# Mutations in a minibinder against an Oleiphilus chitin-binding domain protein

The target was a chitin-binding type-3 domain-containing protein from Oleiphilus.

Target sequence: MTDQAITLQNISGKTILVGITYFDLSGEVLDQKQLAGTVCKVTEEDGITVQDLKQESEFTIPSSLRPWFIAPPGDYHDPISGKQVQNPDYLVTWDVYKTKESTPEGEHEWWEWRPQLANPSVGQK

Starting binder: SRLLYIFEEVREFALRLVERGMSPEEAIEAGREEVRRFAERLGLSEREARYLLRPVRAMIILENDRGQVVVLPSLHEYSQ

The predicted pose of the binder on its target:
């Protein structure tokens, strides 16, 4: 097994499977998405852009690598969504919260992306 | 924190159920019920219990073609 740290410089061209959970203002789950693709653009300021596996669209995630984990080898599927991903290099998770802030200038709502801090758990059927 | 510890126990509980053949959806619901049992046993406040139920509901459970089950974490830090 190669012991390599994950860096912004070595992830370009790699395949990732990303789990994203959206939460509303009350903290309830609004939506949950699984996305997969190849990392095609990496900047610290603009984030990590991923070309969808069907190459029909792009999506961008924050540049933090804290929620990136080396995927156990294999082809993955999510039985709920039906998505399948062949031998991804990494598994990535993000929680995204709708946030509201009141300032003297007014109220603003935005999406705050929070990284997961725990490693994936792996078991065997 | 004790909330993180409880979440980890519940995630392991759900993982074991899937390993034994339970569907991910059923295992997640069983995990949510396990949170309720923890809340009762340990005297968690309603707010603490609700806080745990959210990330357990949000767990993403994947299977690969080598028989592995992977539970992606979905726990944010309990707020400061």
């Amino acid at each position: 097994m190669t012991d390599q740290a994950i860096t912004l410089q070595n992830i370009s061209g790699k395949t990732i499977l990303v789990g994203i959970t959206y939460f509303d203002l009350s903290g309830e789950v609004l939506d949950q998405k699984q996305l997969a693709g190849t990392v095609c653009k990496v900047t610290e300021e603009d984030g990590i852009t991923v070309q969808d596996l069907k190459q029909e669209s792009e999506f961008t995630i924050p540049s933090s690598l804290r929620p990136w984990f080396i995927a156990p080898p294999g082809d993955y599927h999510d039985p709920i969504s039906g998505k399948q991903v062949q031998n991804p290099d990494y598994l990535v998770t993000w929680d995204v919260y709708k946030t509201k802030e009141s300032t003297p200038e007014g109220e603003h709502e935005w999406w705050e992306w929070r990284p997961q801090l725990a490693n994936p758990s792996v078991g065997q059927k | 924190s004790r909330l993180l510890y409880i979440f980890e126990e519940v995630r392991e509980f759900a993982l074991r159920l899937v390993e034994r053949g339970m569907s991910p959806e059923e295992a997640i619901e069983a995990g949510r019920e396990e949170v309720r049992r923890f809340a009762e046993r340990l005297g968690l406040s309603e707010r603490e219990a609700r806080y745990l139920l959210r990330p357990v509901r949000a767990m993403i459970i994947l299977e690969n073609d080598r028989g592995q089950v992977v539970v992606l974490p979905s726990l944010h830090e309990y707020s400061q």

All structures and binding effects reported here were computed, not measured.

## Loops and helices

The first candidate carried E25D, D65E and P73V. Binder Glu25, in helix 2, had no lasting contact, and loop residue Asp65 hydrogen-bonded to the backbone of target Asp75 despite their like charges. Binder Pro73, in strand 2, lay against target Gln116 and Ala118 to Pro120. For predicted binding, the set was strongly detrimental. No reliable complex emerged, possibly because valine lacks the ring that stiffened the backbone at position 73.

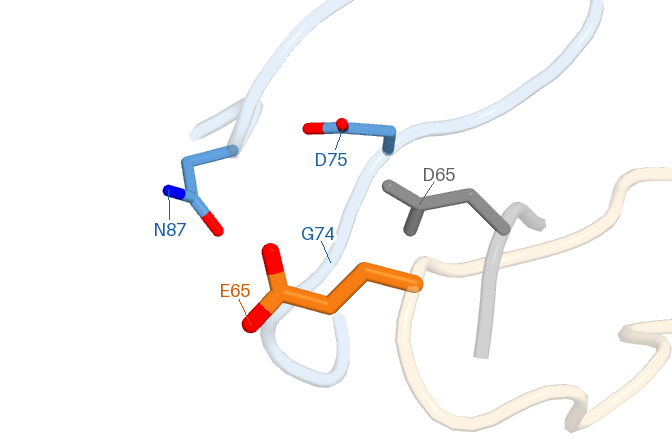
D65E near target Gly74, Asp75 and Asn87, with the old side chain gray, the new one orange and target residues blue. In every panel, a dashed line is a polar contact in that particular model; a bond that most other predictions lack is treated as absent in the text.

The next candidate combined V18Y and R54T. Binder Val18, in helix 1, grazed target Lys125, while Arg54, in helix 3, rested on target Phe23 and hydrogen-bonded to the Gly27 backbone. The predicted verdict was a severely impaired binder. Its placement was uncertain. Threonine may have lacked arginine's reach, or tyrosine may have crowded the helix.

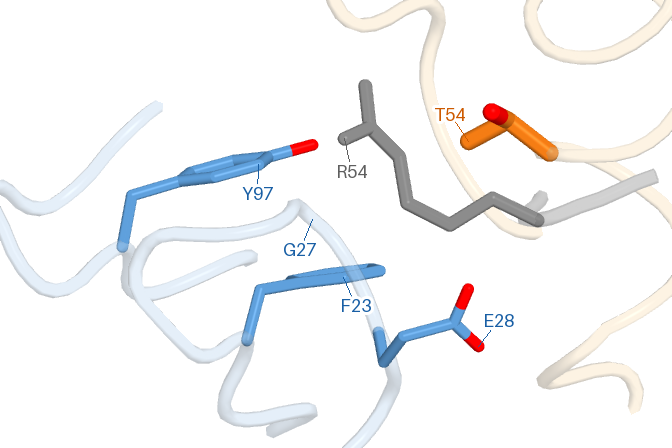
R54T, laid onto the earlier pose, near target Phe23, Gly27 and Tyr97.

R11Q, E19P and R54S followed. In helix 1, binder Arg11 hydrogen-bonded to target Ser121 and the Asn119 backbone, and Glu19 touched target Gly123 and bonded to the Gln124 backbone. Binder Arg54 still met target Phe23 and Gly27. The modelled interface was likely far worse than that of the running best. No dependable pose was found; proline may have disrupted the helix, and position 54 had again been shortened.

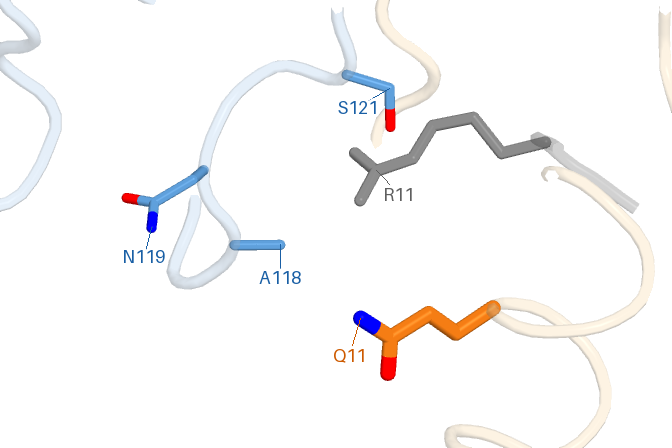
R11Q, laid onto the earlier pose, near target Ala118, Asn119 and Ser121.

R66N and H76N altered two binder loops. Arg66 touched target Pro73 and bonded through its backbone to target Gln124, while His76 lay against and hydrogen-bonded to target Tyr97. For predicted binding, the pair was about neutral, and it was not kept. Binder Asn66 added a bond to the target Pro73 backbone, but Asn76 left Tyr97 for target Gln116, so gain and loss may have cancelled.

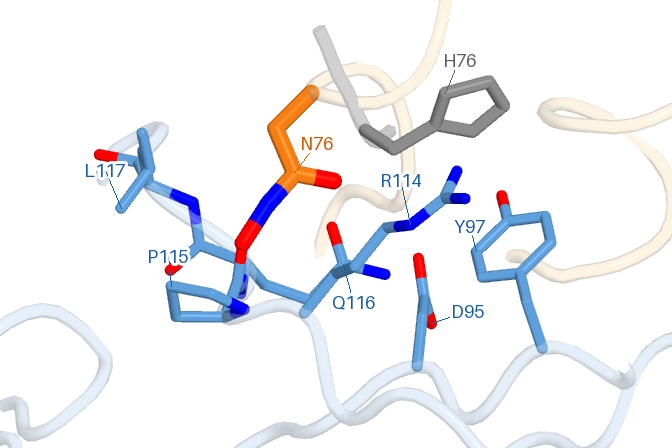
H76N near target Asp95, Tyr97 and Gln116.

## Helix 1 and the target's C-terminal segment

R11Q returned with E19M, replacing the binder arginine at target Asn119 and Ser121 and the glutamate at target Gly123 and Gln124. The prediction was an improved binder, which became the running best. Binder Gln11 kept both hydrogen bonds and settled against Ser121, Met19 kept its neighbours without the bond, and Phe7 reached target Ala118. Uncharged side chains may suit this largely uncharged stretch, though neither mutation was isolated.

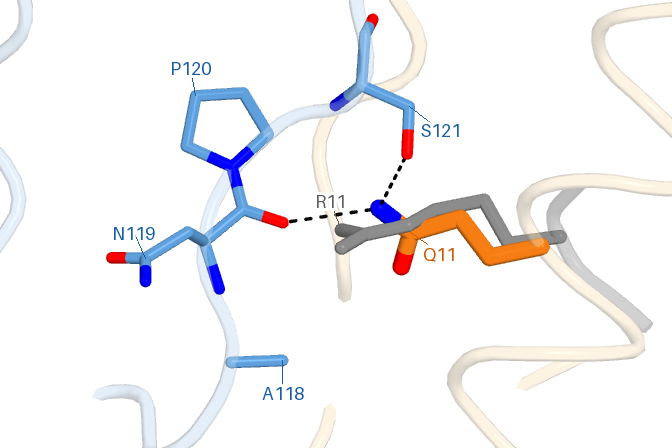
R11Q near target Asn119, Pro120 and Ser121.

Next came L15A, E63I and E77R. Binder Leu15, in helix 1, covered target Ser121 to Gly123; Glu63, in strand 1, formed a salt bridge with target Lys125; and loop residue Glu77 touched target Leu117. The computed interface was likely far worse than that of the running best. Binder Ala15 and Arg77 held no steady contacts, and Ile63 made only faint ones. Losing both nonpolar cover and a charge pair probably contributed.

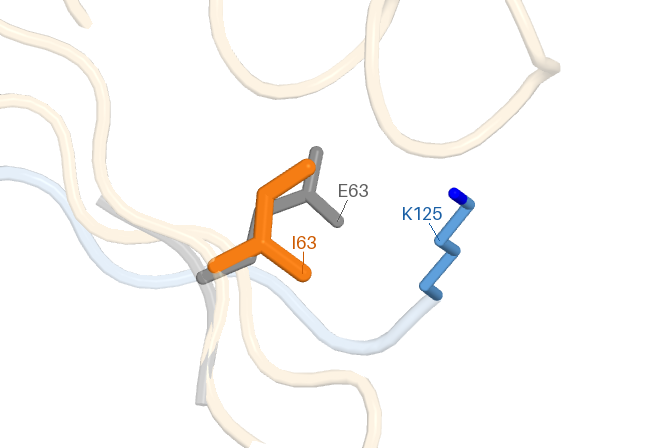
E63I near target Lys125.

F7I and V70M changed binder Phe7, which lay on target Ala118, and Val70, which sat in strand 2 against target Pro72, Leu91 and Val122. For predicted binding, the pair was highly detrimental. Binder Ile7 lost its contact, and Met70 exchanged target Leu91 for Tyr76. Compact valine may fit this hydrophobic patch better than flexible methionine.

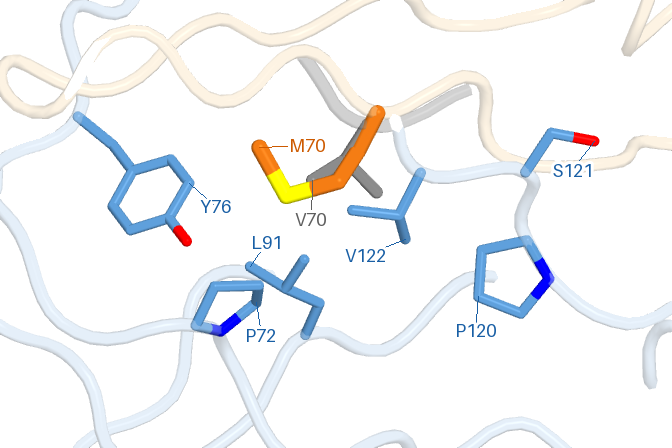
V70M near target Pro72, Tyr76, Leu91 and Val122.

L4I and Q11L both lay in helix 1, where binder Leu4 brushed target Leu117 and Ala118, and Gln11 bonded to target Asn119 and Ser121. The predicted verdict was an impaired binder. Binder Ile4 had no steady contact, and Leu11 only skimmed its partners. Position 11 appeared to need a hydrogen-bonding side chain, which arginine and glutamine both supplied.

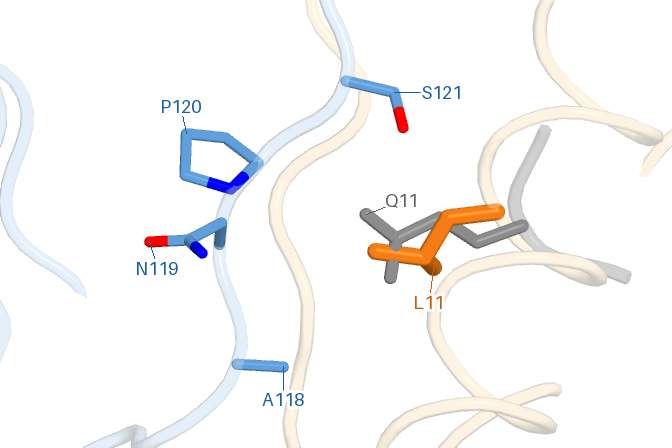
Q11L near target Asn119 and Ser121.

## Side chains flanking the strands

L15F and E63R replaced the binder leucine over target Ser121 to Gly123 and the glutamate paired with target Lys125. The modelled interface was likely much worse than that of the running best. The complex could not be placed reliably. Arginine would put like charges together, and phenylalanine may have been too bulky against the target strand.

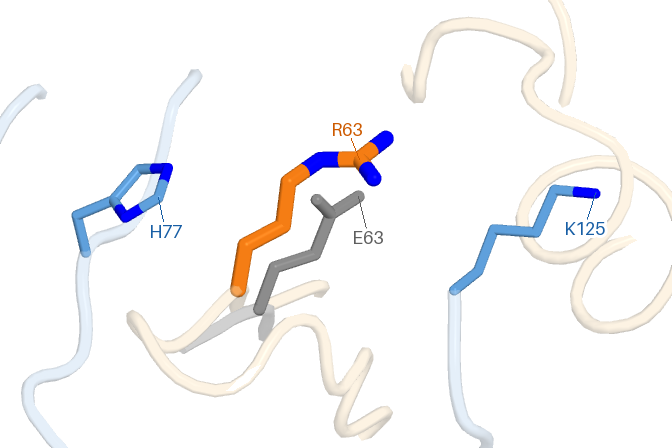
E63R near target His77 and Lys125.

L15F was then paired with D65F, which changed the binder aspartate bonded to the target Asp75 backbone. For predicted binding, this was strongly detrimental. No trustworthy pose resulted. The shared L15F was a suspect, although an aromatic ring could also have upset the loop at position 65.

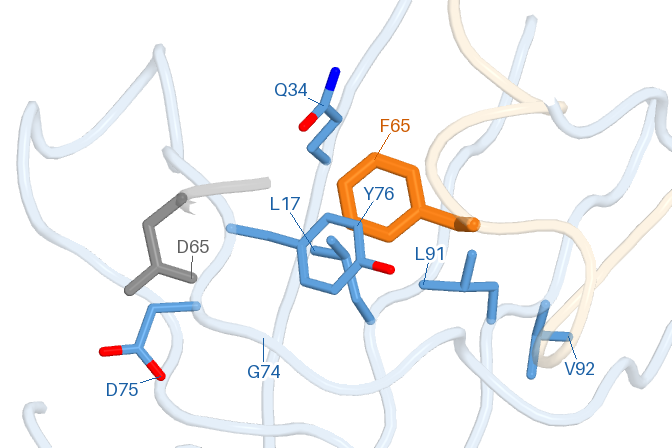
D65F, laid onto the earlier pose, near target Gly74, Asp75 and Tyr76.

E63Y and H76W changed the binder's salt-bridge partner for target Lys125 and its hydrogen-bond partner for target Tyr97. The prediction was a greatly impaired binder, with no well-defined placement. Like isoleucine and arginine, tyrosine could not supply a negative charge at position 63, and tryptophan may have overfilled its site.

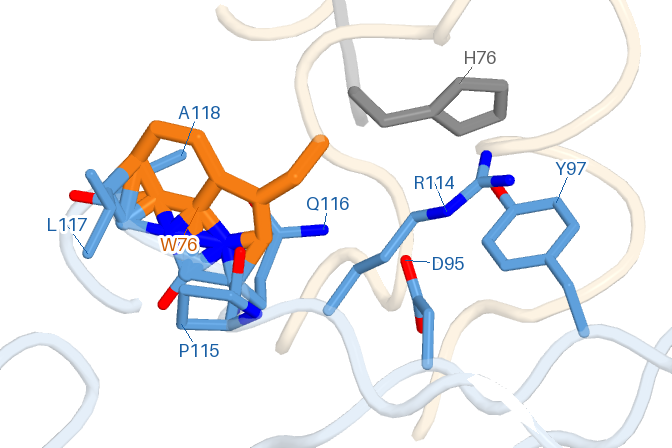
H76W near target Asp95, Tyr97 and Arg114.

F7I reappeared with H76Y, at the binder residues touching target Ala118 and Tyr97, respectively. The computed interface was likely worse than that of the running best. Binder Ile7 made only marginal contact, and Tyr76 merely grazed target Asp95, Tyr97 and Pro115. Isoleucine seemed too short, and the larger ring poorly placed for hydrogen bonding.

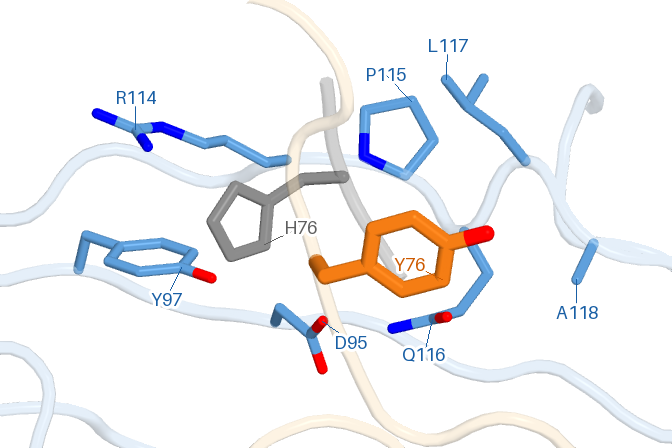
H76Y near target Asp95, Tyr97 and Pro115.

Q68N accompanied another H76N. Binder Gln68, in strand 2, lightly touched target Pro72, Pro73, Gly123 and Gln124, and His76 bonded to target Tyr97. For predicted binding, the pair was beneficial and was carried forward. Binder Asn68 settled on target Pro72, while Asn76 touched target Arg114 and hydrogen-bonded to Asp95, Tyr97 and the Pro115 backbone. A small amide may suit this polar site, but Asn76 had formed none of these bonds in the earlier neutral candidate, so context apparently mattered.

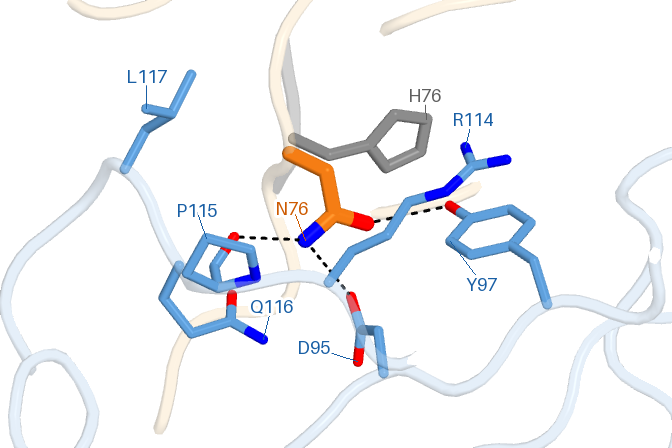
H76N near target Asp95, Tyr97, Arg114 and Pro115.

## The hairpin and its surroundings

D65K and V71H changed binder residues whose backbones paired with target Asp75 and Ser121, respectively. The predicted verdict was a severely impaired binder. No credible pose emerged, although lysine would have removed the like-charge pairing with Asp75. Aspartate may help shape the turn, or histidine may have weakened strand 2.

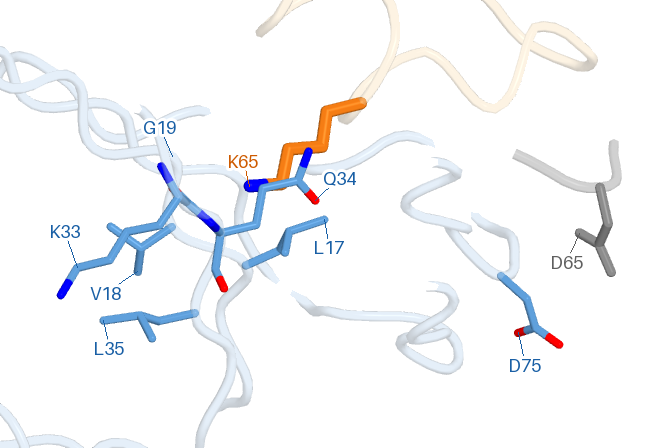
D65K, laid onto the earlier pose, near target Leu17, Gln34 and Asp75.

N64F and N76D replaced two binder amides. Asn64, in strand 1, hydrogen-bonded to target Tyr76 and the backbones of target Pro72 and Pro73, while Asn76 bonded to target Asp95, Tyr97 and Pro115. The modelled interface was likely far worse than that of the running best, and the pose was unresolved. Phenylalanine could not make those bonds, and aspartate might repel Asp95.

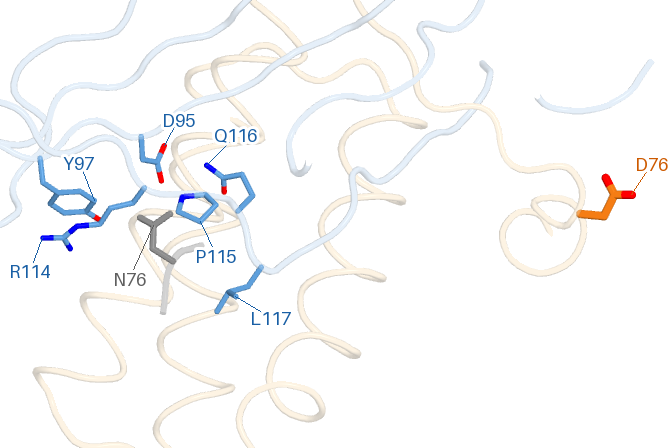
N76D, laid onto the earlier pose, near target Asp95, Tyr97 and Arg114.

M19D and I60S altered binder Met19, against target Gly123, and Ile60, which lay in strand 1 over target Gly19. For predicted binding, the pair was highly detrimental. The model gave no secure placement. Both short polar replacements probably left uncovered the flat surfaces that glycines present.

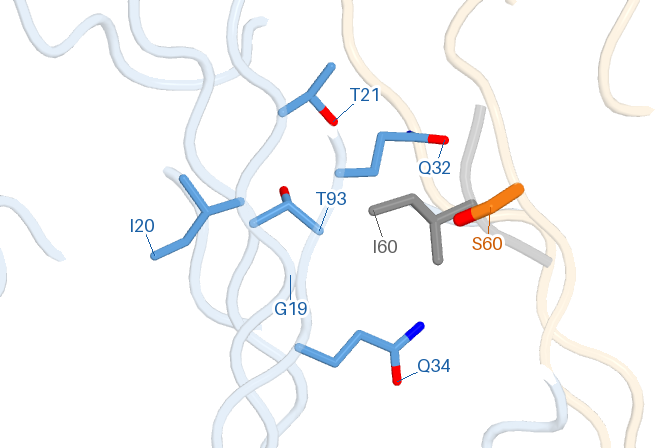
I60S near target Gly19, Thr21 and Gln32.

P55A, R66N and L75F came next. Binder Pro55, in helix 3, had no steady contact, and the Arg66 backbone bonded to target Gln124. Binder loop residue Leu75 touched target Leu117 and Ala118 and made backbone bonds to Gln116 and Leu117. The prediction was an improved binder, and all three were kept. Binder Asn66 again gained a bond to the target Pro73 backbone, Phe75 kept the backbone bonds and the Leu117 contact, and Ala55 stayed off the target. Alanine may have steadied the helix, but the contacts did not single out a cause.

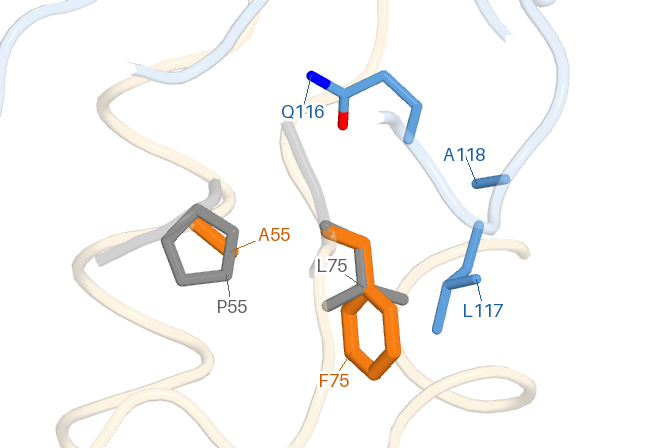
L75F and P55A, with target Gln116, Leu117 and Ala118.

V18A, V71P and F75H changed binder Val18, which grazed target Lys125; Val71, backbone-paired with target Ser121; and Phe75, which lay on target Leu117. The computed interface was likely much worse than that of the running best. No reliable complex formed. Proline lacks the backbone NH used in strand pairing, and histidine may be too polar for Leu117.

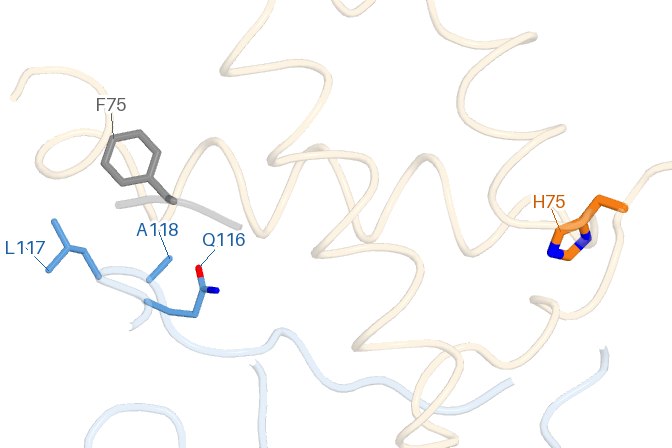
F75H, laid onto the earlier pose, near target Gln116, Leu117 and Ala118.

L15D and N64M replaced the binder leucine over target Ser121 to Gly123 and the asparagine bonded to target Pro72, Pro73 and Tyr76. For predicted binding, they were strongly detrimental. The pose was indeterminate, plausibly because a charge entered a close nonpolar contact while methionine gave up the amide's hydrogen bonds.

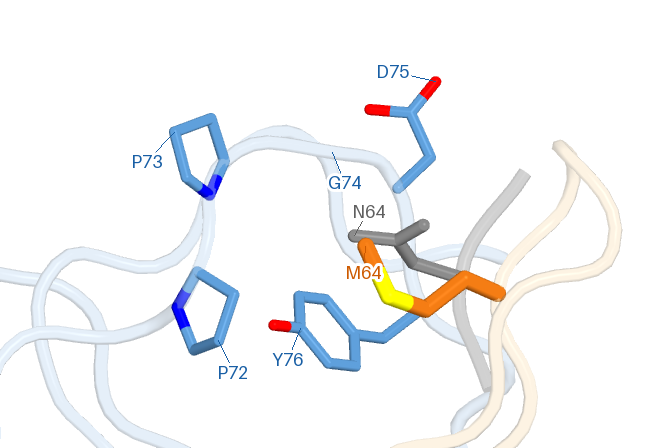
N64M near target Pro72, Pro73, Gly74 and Tyr76.

## What the target favors

The best design carried R11Q, E19M, P55A, R66N, Q68N, L75F and H76N. It had a confidently modelled interface and was predicted to bind far better than the starting design.

Final binder: SRLLYIFEEVQEFALRLVMRGMSPEEAIEAGREEVRRFAERLGLSEREARYLLRAVRAMIILENDNGNVVVLPSFNEYSQ

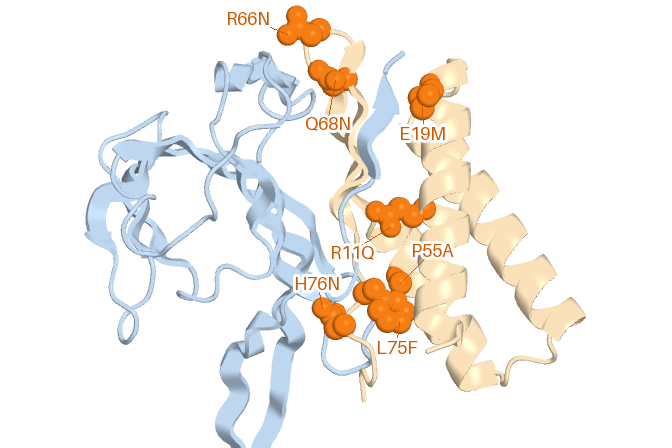
The final complex, with the target pale blue, the binder pale orange and the changed side chains as orange spheres.

The predictions favored a binder strand that pairs Gly67, Val69 and Val71 with the backbones of target Lys125, Gly123 and Ser121. Around it, they favored nonpolar binder side chains: Phe7 on target Ala118, Leu15 and Met19 along target Ser121 to Gln124, Ile60 over target Gly19, Val70 against target Leu91 and Val122, and Phe75 on target Leu117.

The favored polar binder residues were Gln11 at target Asn119, Asn64 and Asn66 at the target Pro73 backbone, and Asn76 at target Asp95 and Tyr97. Binder Glu63 supplied the charge partner for target Lys125, and every candidate replacing Arg54, Asp65 or Pro73 of the binder fared far worse in the models.

The predictions argued against proline at binder positions 19 and 71, large rings at 15 and 76, a nonpolar residue at 11 or 64, and loss of the negative charge at 63. Because mutations were always tested in groups, these position-level preferences remain inferences.